# Minibinder interface with the 16S rRNA methyltransferase RsmD

Target, bacterial 16S rRNA (guanine(966)-N(2))-methyltransferase RsmD: MRVIAGHAHGRKLKAPRGLKTRPASARARQSIFSRLETALDFEVLRVLDLFAGSGSLGIEALSRGAAHATFVDSSRPATRTIRENLGELGLGERARVLTADVLRALSALALENQRFGLVFVDPPYARDISATVLYALAEGGLVEPGGWVVVRQSRRAPAPPEGPVALPQFKVAVIGDHRIAFYRRPNNGAEEN

Starting minibinder, 63 residues: KITKKQKVEEFILRLEFLSNYLMVYRTKSKSKEDLAKNLEWFNRRMKQLKKDIEEFIEKVKAE

Structure prediction before any mutation:
Amino acid sequence: MRVIAGHAHGRKLKAPRGLKTRPASARARQSIFSRLETALDFEVLRVLDLFAGSGSLGIEALSRGAAHATFVDSSRPATRTIRENLGELGLGERARVLTADVLRALSALALENQRFGLVFVDPPYARDISATVLYALAEGGLVEPGGWVVVRQSRRAPAPPEGPVALPQFKVAVIGDHRIAFYRRPNNGAEEN
Amino acid sequence: KITKKQKVEEFILRLEFLSNYLMVYRTKSKSKEDLAKNLEWFNRRMKQLKKDIEEFIEKVKAE
């Protein structure tokens, strides 16, 4: 697959060895990022790419000018591939790669008081824990005000979760075989007046 | 609209996160100041969870 736009546009991304991955299609990535670029200021954007695989979503964000991306995957082959892709693209200085269970990584990031303007949630279809992740993001305070969470599921998956009160779902799109659900932390927050 | 079962699932997921927070904290804390700050953060989240459960109980009783 290739980076669609930005500094690294047209560059190839390696896939993890020994793992079957289903990176988002070019059409899905373009559709997602068209929405993100109208809503978010990439120059200050800190991105969290969960279940990152080859890192295609976080790398696309970096190529389009995101300030920083943190990549989390529990698979060592996946995080090795992410580091290789980042190194070949010259993006390593704006990236952090964690080989860890996603839920434990979210707790560690909360301990560090990390906040993100954009979070990708792309679990393997056979073990879709998107609802658990959404509640962890909200409880950990990991999404900044006005920040977005983008969840990719199989088109055939059960309906996406409505999300926690602090991260209401506001859009669902079907793009090819993908169902993409969008969640946003309100600028005022559901718990604030 | 969220069902009663979905609300209980929310409480379970929030408790699981807070438990994981303490487990990760246990392996990373370096100082007494860090311990106090992280336990205060944890306590604030527990207080909010308790408040949310109490509010849900009142809604269930009002039905």

The site lies mainly on two helical stretches of the target, one around S107 and L111, the other running from T132 to G140. The binder lays helix 1 across both, and helix 2 adds contacts through N38, W41 and R45. All structures and binding effects described here are computed, not measured.

Each variant is compared with the parent sequence, meaning the best design up to that point.

## The aromatic contacts of both helices

The predicted effect of L13E+Y21N on binding is strongly detrimental. In the parent sequence, binder L13 rests against target T132 and Y135, while binder Y21 covers target A110 and L111. The variant has no reliable bound model. Putting polar groups in place of two largely nonpolar contacts probably removes useful packing, though the cost cannot be divided between the swaps.

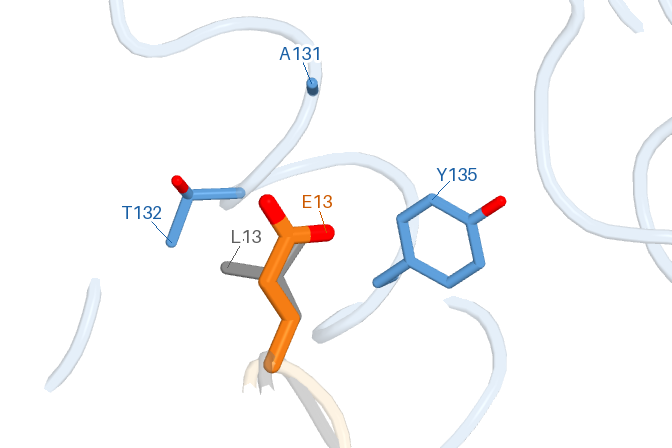
L13E laid onto the parent's pose near target A131, T132 and Y135, with the old side chain gray, the new one orange and target residues blue. The close-ups each come from a single predicted structure, whose polar contacts are dashed; the description keeps to bonds found in a majority of the models.

With W41Y in place, the binder is predicted to underperform the parent sequence. Binder W41 lies over target G140, and the tyrosine version cannot be placed with confidence. Glycine leaves the backbone accessible to a flat ring, and a ring tipped with a hydroxyl may suit that spot less well.

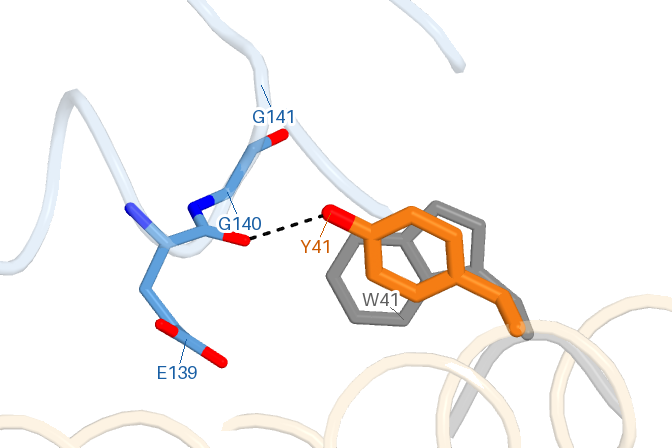
W41Y beside target E139, G140 and G141.

## The N-terminus and the flanks of helix 1

Against the parent sequence, the I2L variant roughly ties on predicted affinity. Binder I2, in the N-terminal loop, has no lasting contact, and leucine only grazes target Y135 and E162. Exchanging similar hydrocarbons at the rim seems to matter little, and the swap is not kept.

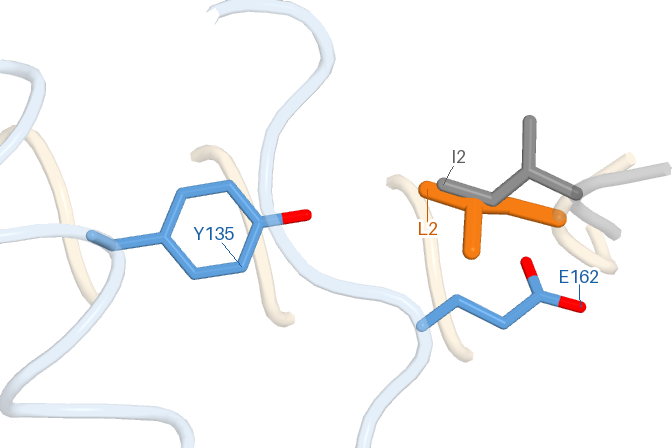
I2L near target Y135 and E162.

The modelled outcome of E10V+N20Y is a loss of binding to the target. In the parent, binder E10 leans on target Y135 and binder N20 just reaches target S107. No dependable pose emerges for the variant. Valine is shorter than glutamate and less comfortable in a helix, while tyrosine adds considerable bulk, so either swap could be responsible.

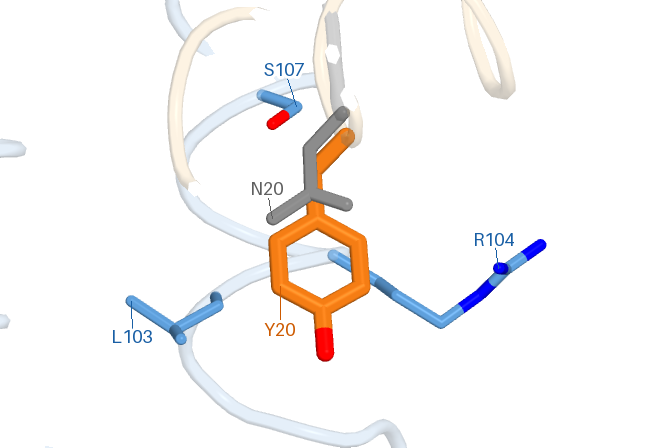
N20Y with target L103, R104 and S107.

In the calculations, K1M+I12K appears to be neutral. Binder position 1 gives up a faint contact with target E162, and position 12 has no steady contact before or after. Elsewhere, binder K28 gains packing on target L111 and a salt bridge to E112, but also approaches the like-charged R96. Binder Y21 and V24 lose contact with target A110 and A108, respectively. These changes may cancel, and the starting design remains the parent.

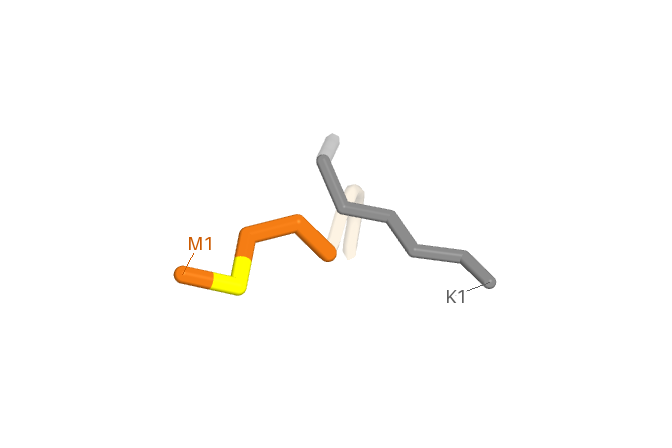
K1M, with no target residue close enough to be drawn.

The predicted interface for I2K+T27E is likely better than that of the parent sequence. Neither original residue holds a steady contact. Now binder K2 hydrogen-bonds to target Y135, binder E27 forms a salt bridge with target R104, and binder E10 adds its own hydrogen bond to Y135. Long charged side chains plausibly suit these edges because they can reach polar partners while staying partly in water. Their separate contributions are unknown, and both swaps carry forward.

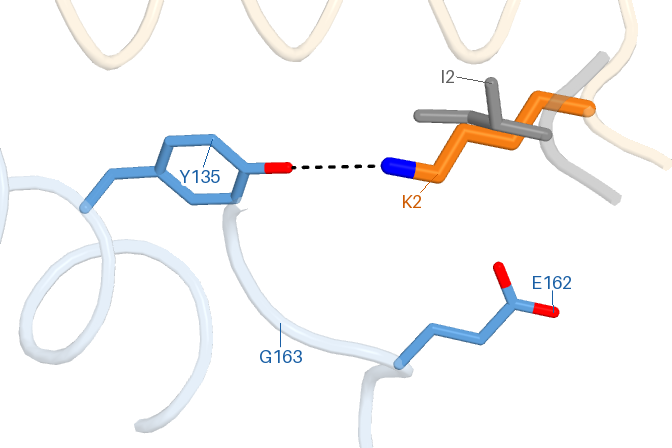
I2K near target Y135, E162 and G163.

## Around target E139 and G140

The computed effect of F17I on binding is severely detrimental. The ring of binder F17 spans the two target helices, touching S107 on one side and A136, E139 and G140 on the other. The isoleucine variant yields no trustworthy complex. A shorter, branched side chain probably cannot fill the space that the flat ring occupies.

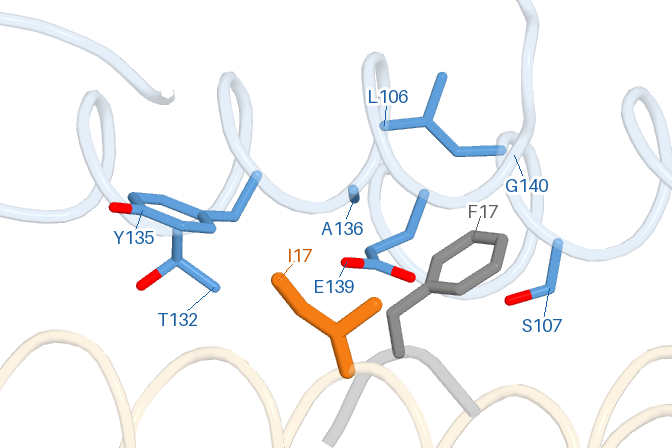
F17I among target L106, S107, A136, E139 and G140.

With K1Y+R45H in place, the binder is expected to bind less well than the parent sequence. Binder K1 only skims target E162, whereas R45 in this parent hydrogen-bonds to the backbones of target E139 and N193 and pairs with E192. The variant's placement is uncertain. Histidine lacks arginine's reach and dependable positive charge, which offers an explanation, although K1Y may contribute.

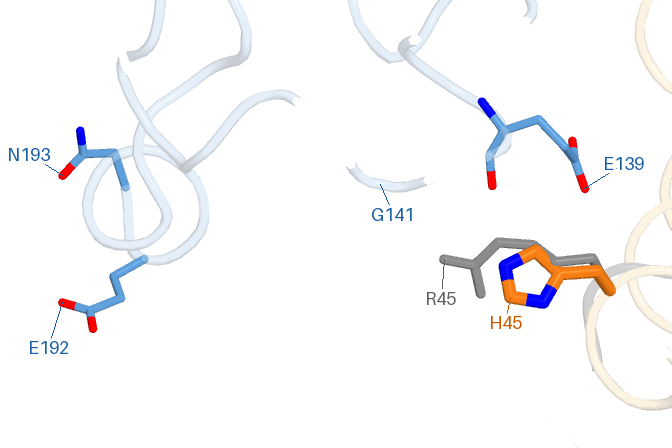
R45H with target E139, G141, E192 and N193.

Against the parent sequence, the N20V+W41F variant wins on predicted affinity. Where binder N20 merely brushes target L103 and S107, valine settles against L103 and R104. Binder F41 keeps the contact with target G140. Binder E16 also gains packing on target L103, as does binder Y21 on target S107. A compact nonpolar residue plausibly suits leucine and the hydrocarbon stem of arginine, but neither swap is tested alone. Both enter the parent sequence.

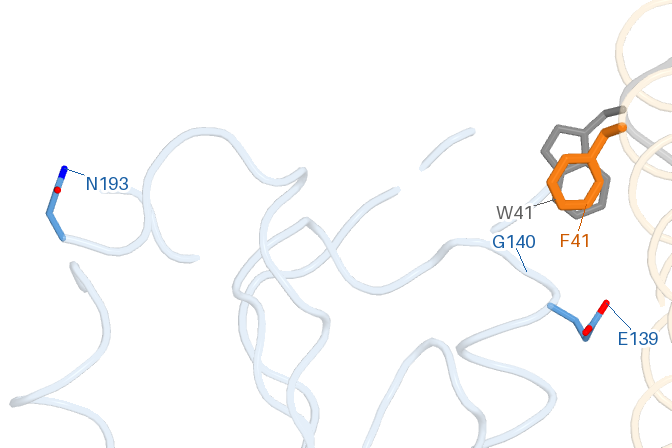
W41F beside target E139, G140 and N193.

## The patch at target L103 and R104

The predicted outcome of V20Y is weaker binding to the target. Tyrosine still contacts target L103 and R104, but binder E16 loses its packing on L103 and binder Y21 its packing on S107. The larger ring may prop the helix away from the surface, keeping its own contacts at its neighbors' expense. V20 stays.

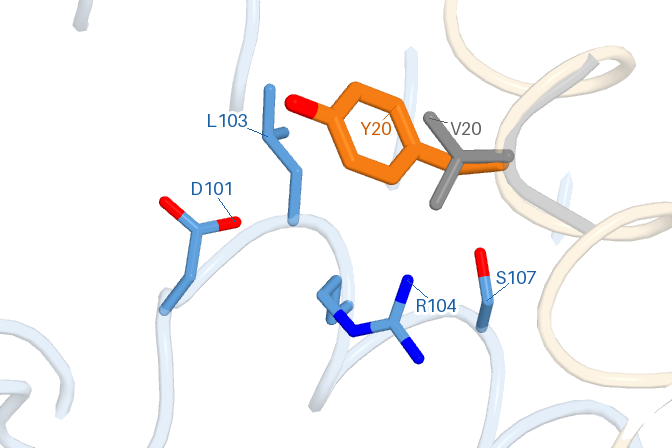
V20Y with target D101, L103, R104 and S107.

As modelled, M23Y appears to compromise binding. Both methionine and tyrosine make only glancing contact with target R104, and farther away binder R45 loses its packing against target E139. The local contacts do not explain the decline, and M23 is retained.

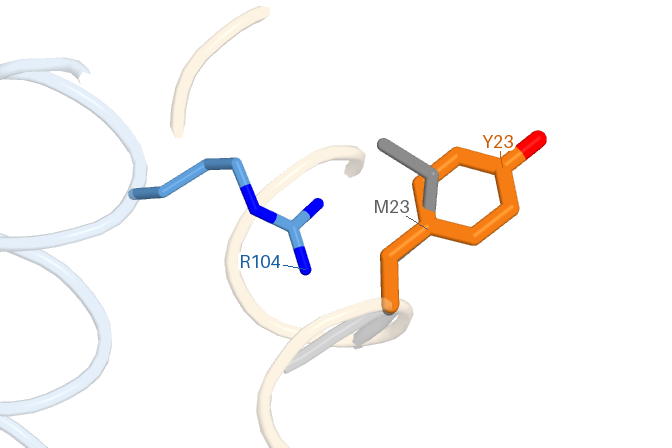
M23Y near target R104.

## Helix 1 along target Y135 and E139

The computed interface for E10A+L18F is likely much worse than that of the parent sequence. Alanine at binder position 10 still touches target Y135 but cannot supply glutamate's hydrogen bond. F18 presses on target E139, which L18 scarcely reaches. Meanwhile binder E16, F17 and R45 lose packing on target L103, S107 and E139, respectively. The missing bond, crowding by the new ring, or both may unsettle the fit.

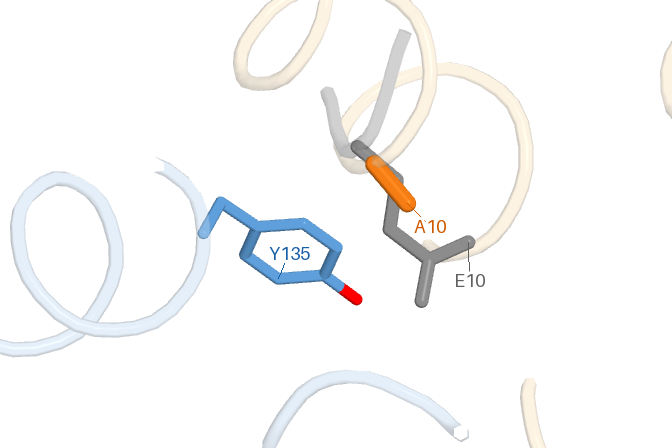
E10A beside target Y135.

By prediction, R14N+V20Q appears to weaken binding sharply. Binder R14 lies along target Y135 and E139 and forms a salt bridge with the latter, while binder V20 covers target L103 and R104. The variant has no convincing bound arrangement. Asparagine is short and cannot replace the charge, and glutamine puts an amide against a leucine, so both swaps are plausible causes.

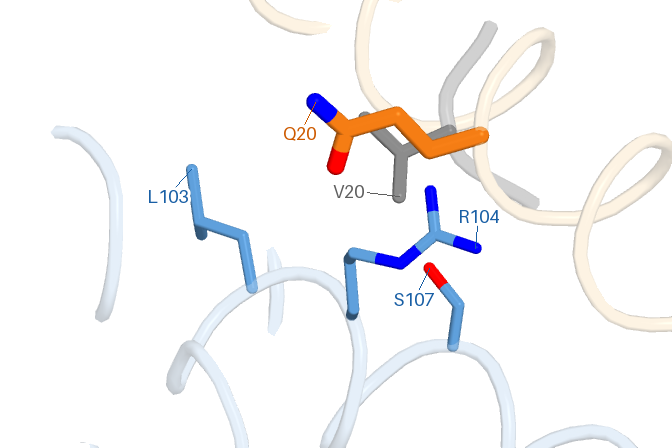
V20Q with target L103, R104 and S107.

## The surface from target S107 to L111

The expected effect of F17L+V24K on binding is highly unfavorable. In the parent, binder F17 bridges the target helices and V24 nestles among target R104, S107, A108 and L111. The variant cannot be positioned reliably. Leucine gives up the aromatic face, while lysine brings a long, positive side chain into a close-packed spot beside an arginine. Either could disrupt the interface.

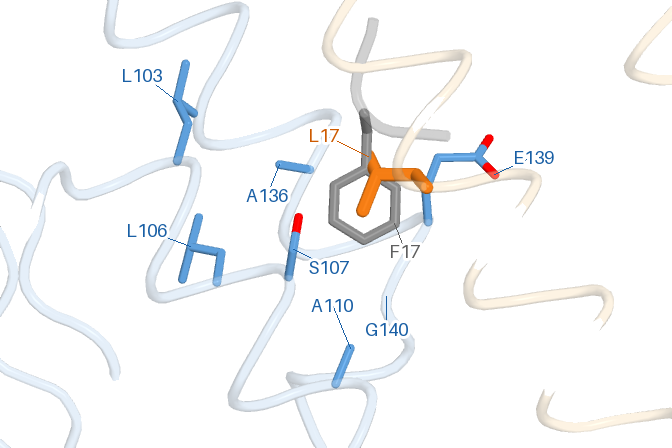
F17L among target L103, L106, S107, A110, A136, E139 and G140.

With Y25A in place, the binder is predicted to outperform the parent sequence by a wide margin. Alanine touches target L111 just as tyrosine does, so the contacts alone do not account for the gain. Perhaps a methyl group fits this spot more easily than a large ring, or alanine's preference for helices steadies the binder. The swap carries forward.

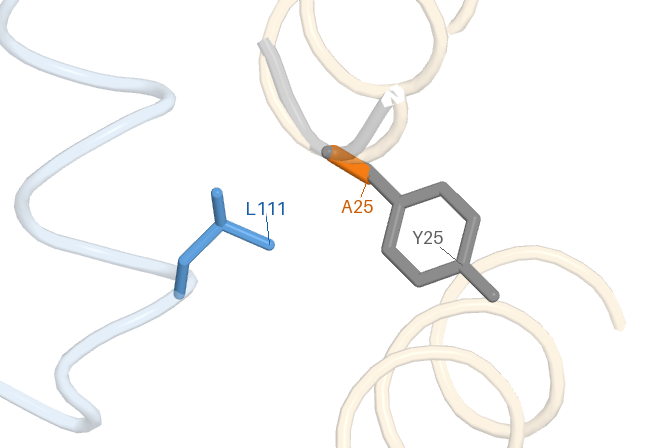
Y25A beside target L111.

Against the parent sequence, the V24L+F41Y variant loses heavily on predicted affinity. Binder L24 keeps valine's contacts with target R104, S107 and A108 but loses L111. Binder Y41 stays on target G140 and adds hydrogen bonds to the backbones of E139, G140 and G141. However, binder E16 leaves target L103, and binder Y21 loses both its packing and its backbone hydrogen bond with target S107. The new bonds apparently fail to offset a poorer fit along helix 1, which either swap could cause. Neither is kept.

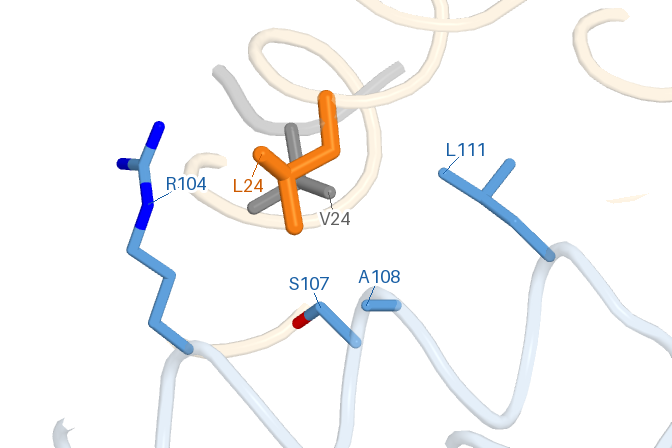
V24L with target R104, S107, A108 and L111.

## The whole interface

The best design overall carries I2K+N20V+Y25A+T27E+W41F. It is predicted to bind far better than the starting design, and its interface is modelled with confidence.

Final sequence: KKTKKQKVEEFILRLEFLSVYLMVAREKSKSKEDLAKNLEFFNRRMKQLKKDIEEFIEKVKAE

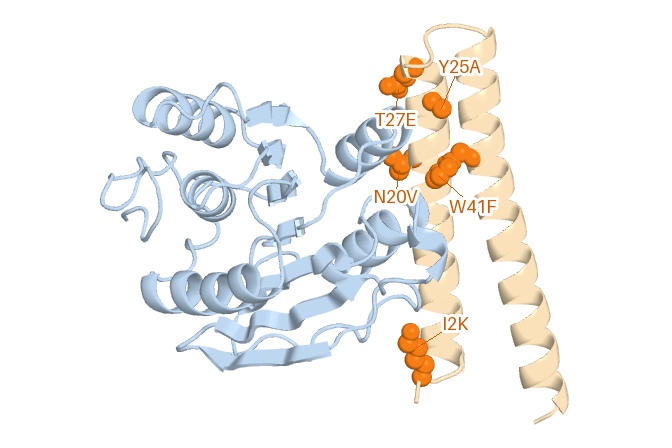
The final complex, with the target pale blue, the binder pale orange and the side chains that differ from the start as orange spheres.

The predictions favor an aromatic ring at binder position 17, where phenylalanine joins the two target helices. Binder L13 and Y21 extend the packing on either side, and making both polar is costly. Along the target surface from L103 to L111, compact nonpolar side chains fare best: valine at binder positions 20 and 24, and alanine at 25. Single swaps support the choices at 20 and 25 over tyrosine, while the case for V24 rests on paired swaps.

On helix 2, the favored design puts phenylalanine at position 41 against target G140 and arginine at 45 against the backbone of target E139. Around the core, it uses matched polar partners: binder K2 and E10 with target Y135, binder R14 with target E139, and binder E27 with target R104. These choices are also supported only in combination.

The predictions argue against removing the ring at binder position 17, shortening the arginines at 14 and 45, placing a longer or charged residue at 24, and using tyrosine at 20, 23, 25 or 41. They favor side chains that let the whole of helix 1 sit against the target over larger ones that add only a local contact.